The target was the bacterial putative septation protein SpoVG.

Target sequence: MEITDVRIYLRDNEKLKAFVTVTFDDDFVVRGMKVIDGNKGRFVAMPSRRRNDGTFQDIAHPINNDMREYIEEKVFKAYDEAVEKRKEELESETAAGPTAAEDAEEEEETEGIEETE

Starting binder: GPEELYSLNPETFKRIIDKFKRENAGGELTAEKFREYLRKNYGEEIVRQMAKQKDNSDLSDDRLFDEAMYKVSLQFEDNPEEAKEFYRLLLQ

Co-folded model of the target and the binder:
């Protein structure tokens, strides 16, 4: 099982650095992964759901160390590339003016009739 | 059984915060102090429960504790008024 696409949605937050969507074998997508800056290093948090007792449980997760390390390797590589690309875009857009995406927030902005800012 | 599992559900967590406040009376209530309090008084159980959820994993105790703290922070996102003190203590 191979990762064939990683989408990074950067966040301006001290702890939650990005939302992540991963596609496996061009066939299966998992949304809701996150890049988290933990106290003892960064990690990839799996998508989770709230249980009846109020705690959260992973709804998808690797079941061995090799798969976990593989996922983190691919996600962190894509995350680092996204950060670098954002830097380059900001430098280029300062010269030419923005076209989109610079001010993504903690989540996707609502689209449609929203006020442009 | 279920009695063997320690759960940091919202009800249990409120009691833990109250105990932390009593034991730290007169001191500054910071996220760092609260995280250390949790690690000292509940850390072994928290790590053990997270390890069970991670099937076949060799994650470090520090990583498991960090993932647990992340999950605890999620418990209070849907109730910000009741959880403001929890957010201040967990998320800075």
């Amino acid at each position: 099982m191979e990762i064939t696409d990683v989408r990074i949605y950067l966040r301006d937050n001290e702890k939650l650095k990005a939302f992540v969507t991963v596609t496996f074998d061009d066939d299966f997508v998992v949304r809701g992964m996150k890049v988290i800056d933990g106290n003892k290093g960064r990690f990839v948090a799996m998508p989770s759901r709230r249980r009846n007792d109020g705690t959260f449980q992973d709804i998808a997760h690797p079941i061995n160390n090799d798969m976990r390390e593989y996922i983190e390797e691919k996600v962190f590589k894509a995350y680092d590339e996204a950060v670098e690309k954002r830097k380059e875009e900001l430098e280029s857009e300062t010269a030419a003016g923005p076209t989109a995406a610079e001010d993504a927030e903690e989540e996707e902005e609502t689209e449609g009739i929203e006020e442009t800012e | 059984g279920p009695e063997e599992l320690y759960s940091l559900n919202p009800e249990t967590f409120k009691r833990i915060i109250d105990k932390f406040k009593r034991e730290n009376a007169g001191g500054e209530l910071t996220a760092e102090k609260f995280r250390e309090y949790l690690r000292k008084n509940y850390g072994e159980e928290i790590v053990r429960q997270m390890a069970k959820q991670k099937d076949n994993s060799d994650l470090s105790d520090d990583r498991l504790f960090d993932e647990a703290m992340y999950k605890v922070s999620l418990q209070f996102e849907d109730n910000p008024e009741e959880a403001k003190e929890f957010y201040r203590l967990l998320l800075q």

All structures and binding outcomes below were predicted computationally; none was measured in an experiment.

## Mutant 1

The binder received Asn9→His + Ser57→Trp + Asp78→Glu. These loop residues had only grazed the target: Asn9 at Asp53 and Thr55, Ser57 at Asn65 and Arg68, and Asp78 at Arg50. Predicted affinity was far lower, leaving the starting design as the incumbent. No reliable complex emerged, so crowding by tryptophan is only a guess.

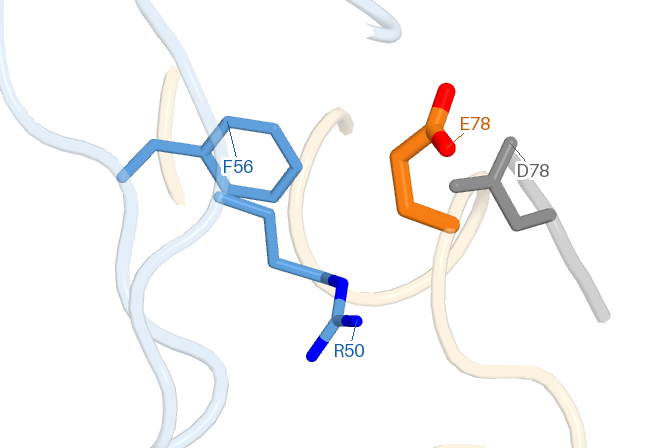
Asp78→Glu with target Arg50 and Phe56; the old side chain is gray, the new one orange and the target's residues blue. Only one of the repeated predictions is pictured each time, with dashes for its possible hydrogen bonds; the discussion ignores those that don't recur across predictions.

## Mutant 2

Next came Pro10→Lys + Arg35→Tyr + Asp58→Asn. Pro10 had rested on target Gly54, Arg35 had brushed target Asn39, and binder Asp58 had hydrogen-bonded to target Asn65. The modelled interaction got stronger, making this the incumbent. Tyr35 packed against target Asn39 and Lys40, Asn58 kept the backbone hydrogen bond, and Lys10 made no lasting contact. An aromatic ring may suit the target's lysine better than a positive arginine, though no swap was isolated.

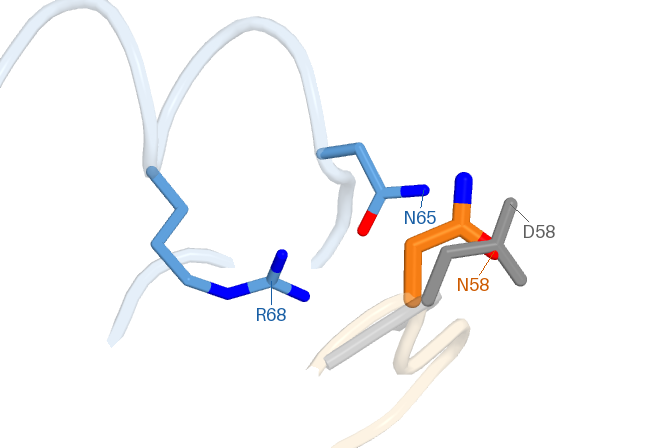
Binder Asp58→Asn with target Asn65 and Arg68.

## Mutant 3

Ser57→Thr + Asn58→Ser + Lys71→Arg changed two loop residues beside target Asn65, plus a helix 3 lysine that lay against target Phe56 and salt-bridged target Asp58. Predicted affinity fell. Thr57 reached target Ile63 and Asn64, and Arg71 kept the bridge, but packing on target Asn65 and Phe56 was lost at positions 58 and 71, leaving hydrogen bonds. That loss may have outweighed the gain.

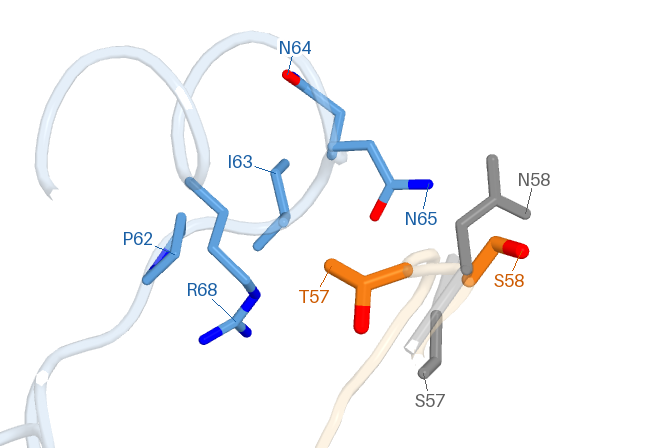
Ser57→Thr + Asn58→Ser with target Ile63, Asn64 and Asn65.

## Mutant 4

In Ser7→Lys + Asn58→Ser + Asp62→Arg, the old residues had respectively skimmed target Asp53 and Thr55, hydrogen-bonded to target Asn65, and leaned on target Lys40. By the model, binding was much less likely. The binder could not be placed reliably, perhaps because Arg62 put a positive charge beside that lysine.

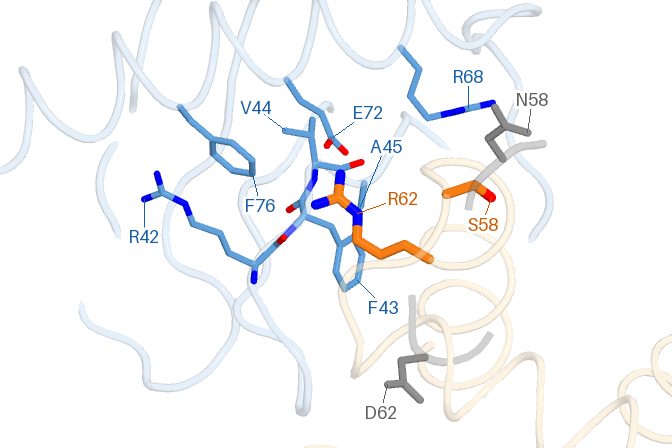
Asp62→Arg + Asn58→Ser, overlaid on the earlier pose, with target Phe43, Arg68 and Glu72.

## Mutant 5

The swaps were Leu8→Pro + Arg63→Pro + Leu91→Gln. Arg63, in helix 3, had packed against target Phe43 and salt-bridged target Glu72; Leu8 had grazed target Thr55, and Leu91 had contacted target Lys15. The modelled interaction got far weaker, with no dependable pose. Proline cannot form that bridge and probably disturbed the helix too.

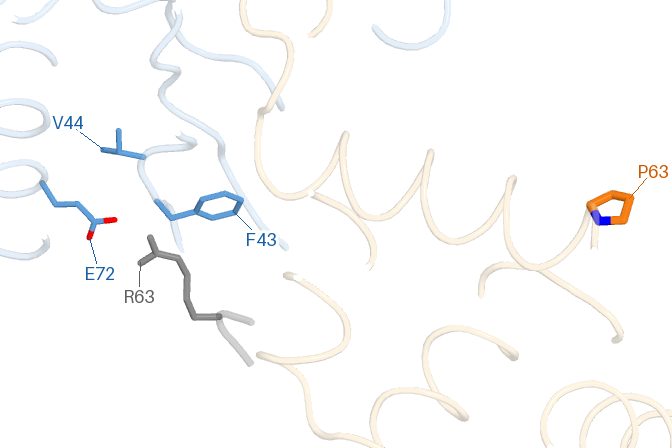
Arg63→Pro, overlaid on the earlier pose, with target Phe43, Val44 and Glu72.

## Mutant 6

Asp66→Ser + Leu74→Asn altered helix 3, where Asp66 had hydrogen-bonded to the backbone of target Asn39 and Lys40, and Leu74 had covered target Phe56. Predicted affinity dropped sharply, and the binding mode was uncertain. A carboxylate suits backbone NH groups and leucine suits an aromatic ring, so either loss could have mattered.

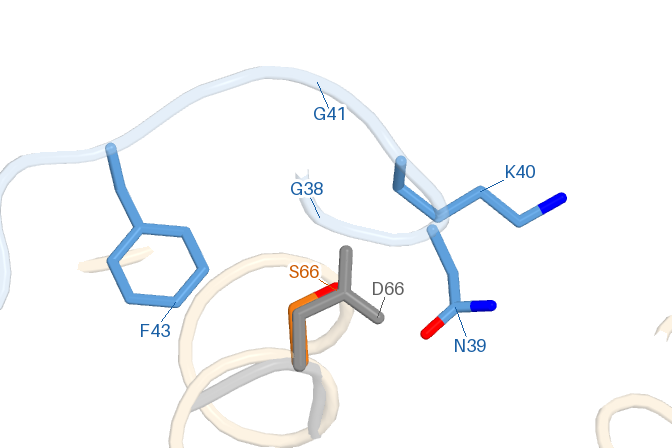
Asp66→Ser with target Gly38, Asn39 and Lys40.

## Mutant 7

Lys54→Tyr + Arg63→Tyr replaced the salt-bridge partners of target Asp58 and Glu72, respectively. This mutant was far less likely to bind, by the model, and had no convincing pose. Neutral tyrosines presumably could not replace the two charge pairs.

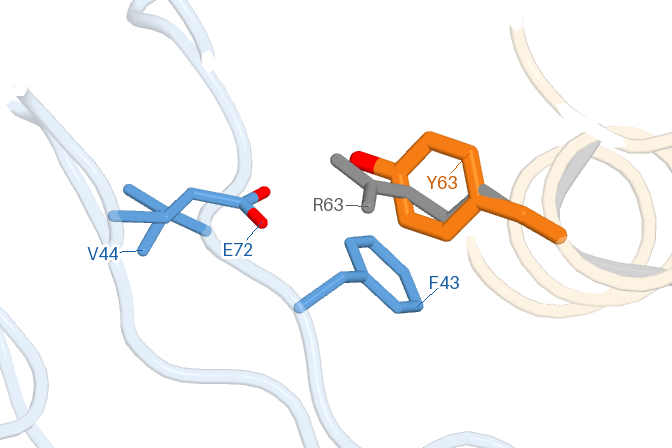
Arg63→Tyr, overlaid on the earlier pose, with target Phe43 and Glu72.

## Mutant 8

Glu44→Ser + Tyr87→Lys changed residues in helices 2 and 4 that had no persistent target contact. Predicted affinity was higher, and both swaps entered the incumbent. Neither new residue engaged the target steadily, so contacts do not explain the gain.

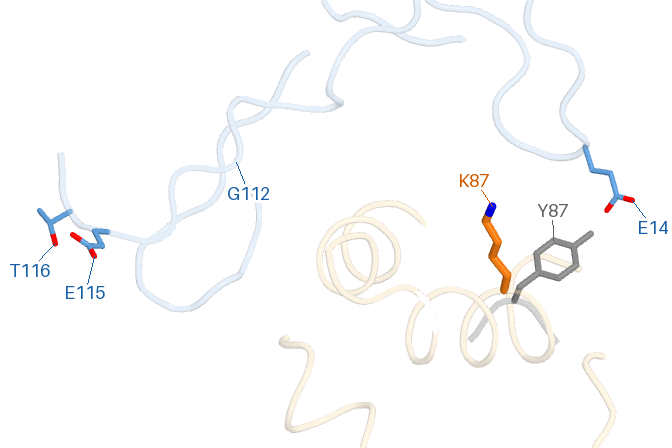
Tyr87→Lys with target Glu14 and Glu115.

## Mutant 9

Asn56→Leu + Glu67→Leu + Leu90→Thr followed. Loop residue Asn56 had hydrogen-bonded to target Ile63 and Asn65, Glu67 had rested on target Phe43, and Leu90 had brushed target Asn39. The modelled interaction weakened. Leu56 met target Arg68, Leu67 stayed on Phe43, and binder Asp55 gained packing, but the binder lost Lys54's salt bridge, Asn58's backbone hydrogen bond and Arg63's packing. Removing the polar Asn56 may have rearranged the loop.

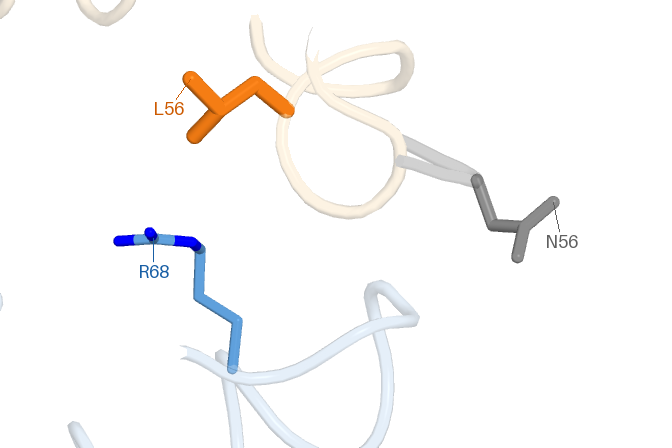
Asn56→Leu with target Arg68, the old binder overlaid on the new pose.

## Mutant 10

Ser57→Asn + Asp66→Gln revisited the serine near target Asn65 and the aspartate holding the backbone of target Asn39 and Lys40. Predicted affinity was lower. Gln66 instead bonded to target Gly41's backbone and touched target Phe43; Asn57 had no stable contact, and Asn56 lost its bond to target Ile63. The shorter, charged aspartate probably fitted that turn better.

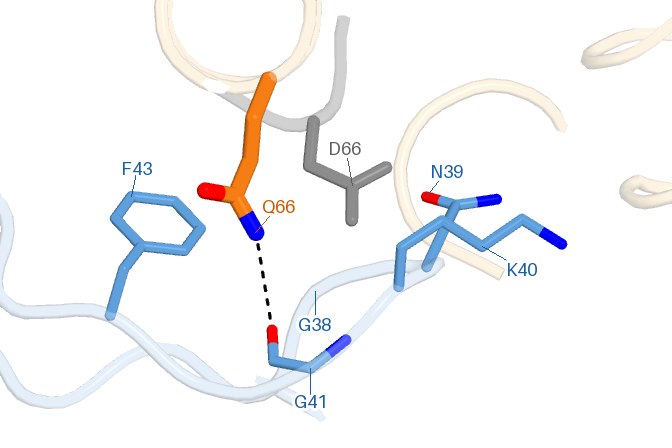
Asp66→Gln with target Asn39, Lys40, Gly41 and Phe43.

## Mutant 11

Arg63→Tyr + Tyr70→Lys replaced target Glu72's partner and a helix 3 ring lying on target Lys34, Ile36 and Ala45. Binding became much less likely in the model, which settled on no clear complex. Besides the missing bridge, lysine seems a poor match for a hydrophobic patch bordered by another lysine.

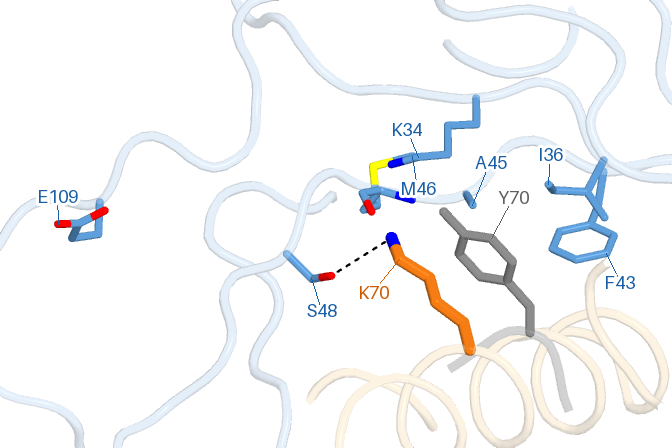
Tyr70→Lys with target Lys34, Ile36 and Ala45.

## Mutant 12

Before Ser57→Leu + Leu59→Gln, Ser57 had lightly touched target Asn65 and Arg68, and Leu59 had packed against that arginine. The modelled interaction got weaker. Leu57 reached target Ile63 and Asn64, and Gln59 added a hydrogen bond to Arg68. However, Asn56 lost its bond to Ile63, Asn58 lost its packing, and Glu67 sat near the like-charged target Asp58, which together may have cost more.

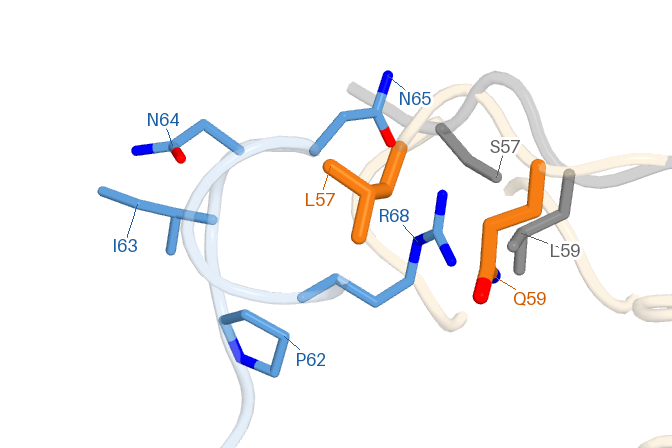
Ser57→Leu + Leu59→Gln with target Ile63, Asn64 and Arg68.

## Mutant 13

Ala25→Pro + Ser57→Thr + Leu90→Phe involved a loop alanine without steady contact and two residues that had only skimmed the target. Predicted affinity rose, giving a new incumbent. Of the three, only Thr57 made a lasting contact, on target Asn64. That may have helped, as might loop stiffening by proline, but Thr57 had also appeared in mutant 3, so the credit is uncertain.

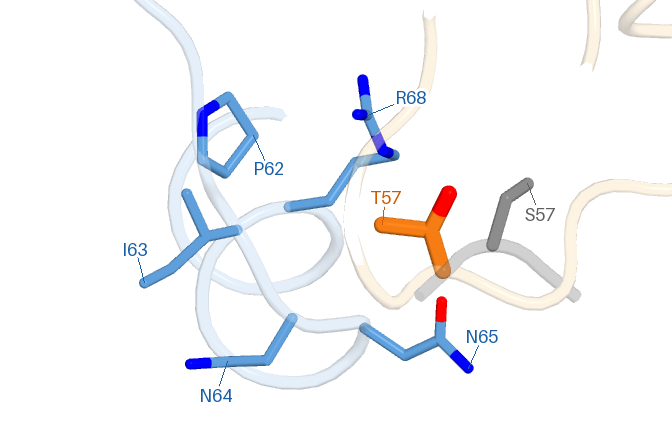
Ser57→Thr with target Ile63, Asn64 and Asn65.

## Mutant 14

In Leu29→Lys + Met50→Tyr + Arg63→Tyr, only Arg63 had consistently engaged the target, at Phe43 and Glu72, while lying near target Arg68. The modelled interaction was far weaker, without a trustworthy pose. Losing the bridge was again a plausible cause, though the other swaps could have harmed the fold.

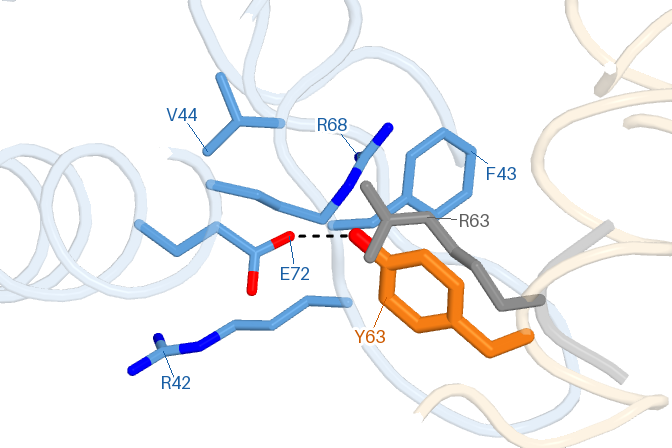
Arg63→Tyr with target Phe43, Arg68 and Glu72.

## Mutant 15

Arg39→Glu + Asn56→Phe + Glu77→Thr changed peripheral residues: Arg39 had grazed target Lys40, Asn56 by now only brushed target Ile63 through Asn65, and Glu77 had no regular partner. Predicted affinity was much lower. No reliable complex formed, and such faint contacts do not explain why.

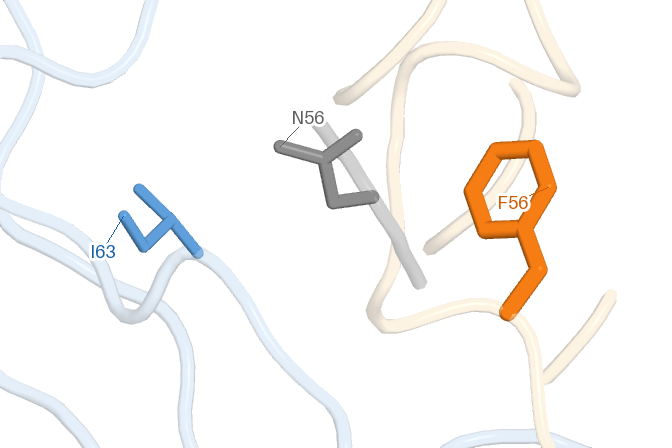
Asn56→Phe, overlaid on the earlier pose, with target Ile63.

## Mutant 16

Asn58→Glu + Lys71→Ile replaced the residue backbone-bonded to target Asn65 and the lysine spanning target Phe56 and Asp58. The model judged binding far less likely and left the pose unresolved. Isoleucine offers no charge to the aspartate, which probably contributed.

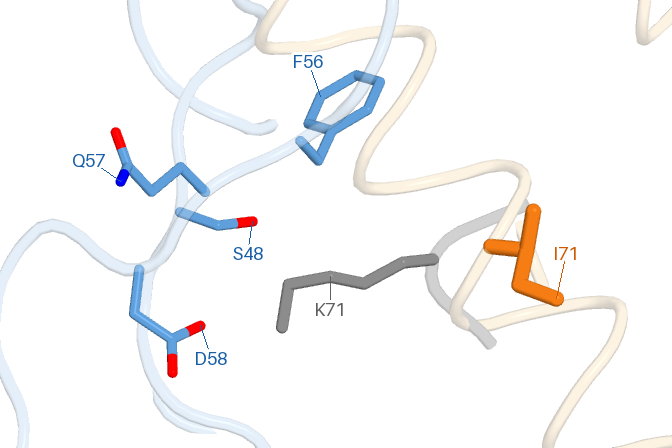
Lys71→Ile, overlaid on the earlier pose, with target Phe56 and Asp58.

## Mutant 17

Asp62→Trp + Lys71→Tyr + Leu74→Val changed helix 3 residues that had met target Lys40, Phe56 and Asp58. Predicted affinity fell steeply, with no credible placement. Losing Lys71's bridge and shortening the side chain against Phe56 were plausible causes, as was tryptophan's bulk.

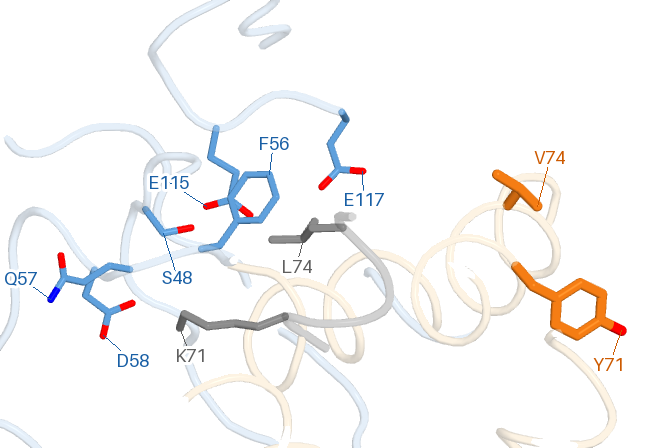
Leu74→Val + Lys71→Tyr, overlaid on the earlier pose, with target Phe56 and Asp58.

## What the predictions favor

The best design was mutant 13, which also carried the swaps of mutants 2 and 8 and had far higher predicted affinity than the start.

Final binder: GPEELYSLNKETFKRIIDKFKRENPGGELTAEKFYEYLRKNYGSEIVRQMAKQKDNTNLSDDRLFDEAMYKVSLQFEDNPEEAKEFKRLFLQ

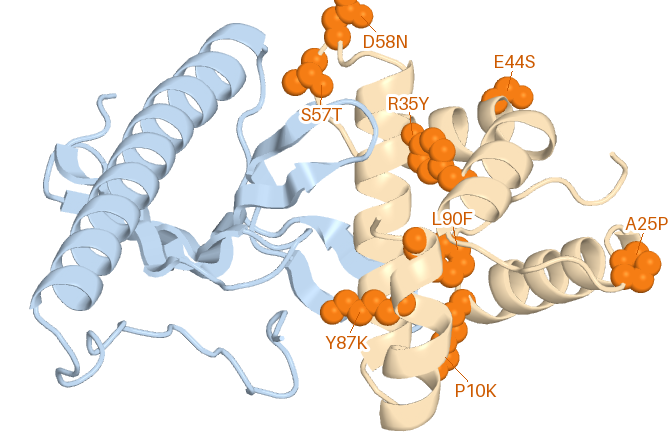
The final complex, with the target pale blue, the binder pale orange and side chains changed from the start as orange spheres.

The predictions favor preserving the binder's helix 3. That means positive side chains at 63 and 71, which packed on target Phe43 and Phe56 while pairing with target Glu72 and Asp58; aspartates at 62 and 66 for the target's Asn39–Lys40 turn; tyrosine at 70 over target Ile36 and Ala45; and leucine at 74 against Phe56. Around that core, they favor Tyr35 beside target Asn39 and a loop with Lys54, small polar residues at 56–58, and Leu59.

They disfavor removing the core's charges, making its hydrophobic contacts polar, or putting large hydrophobic residues at 56 or 57. Extra contacts alone did not guarantee higher predicted affinity, and because swaps always came in groups, each positional preference remains an inference.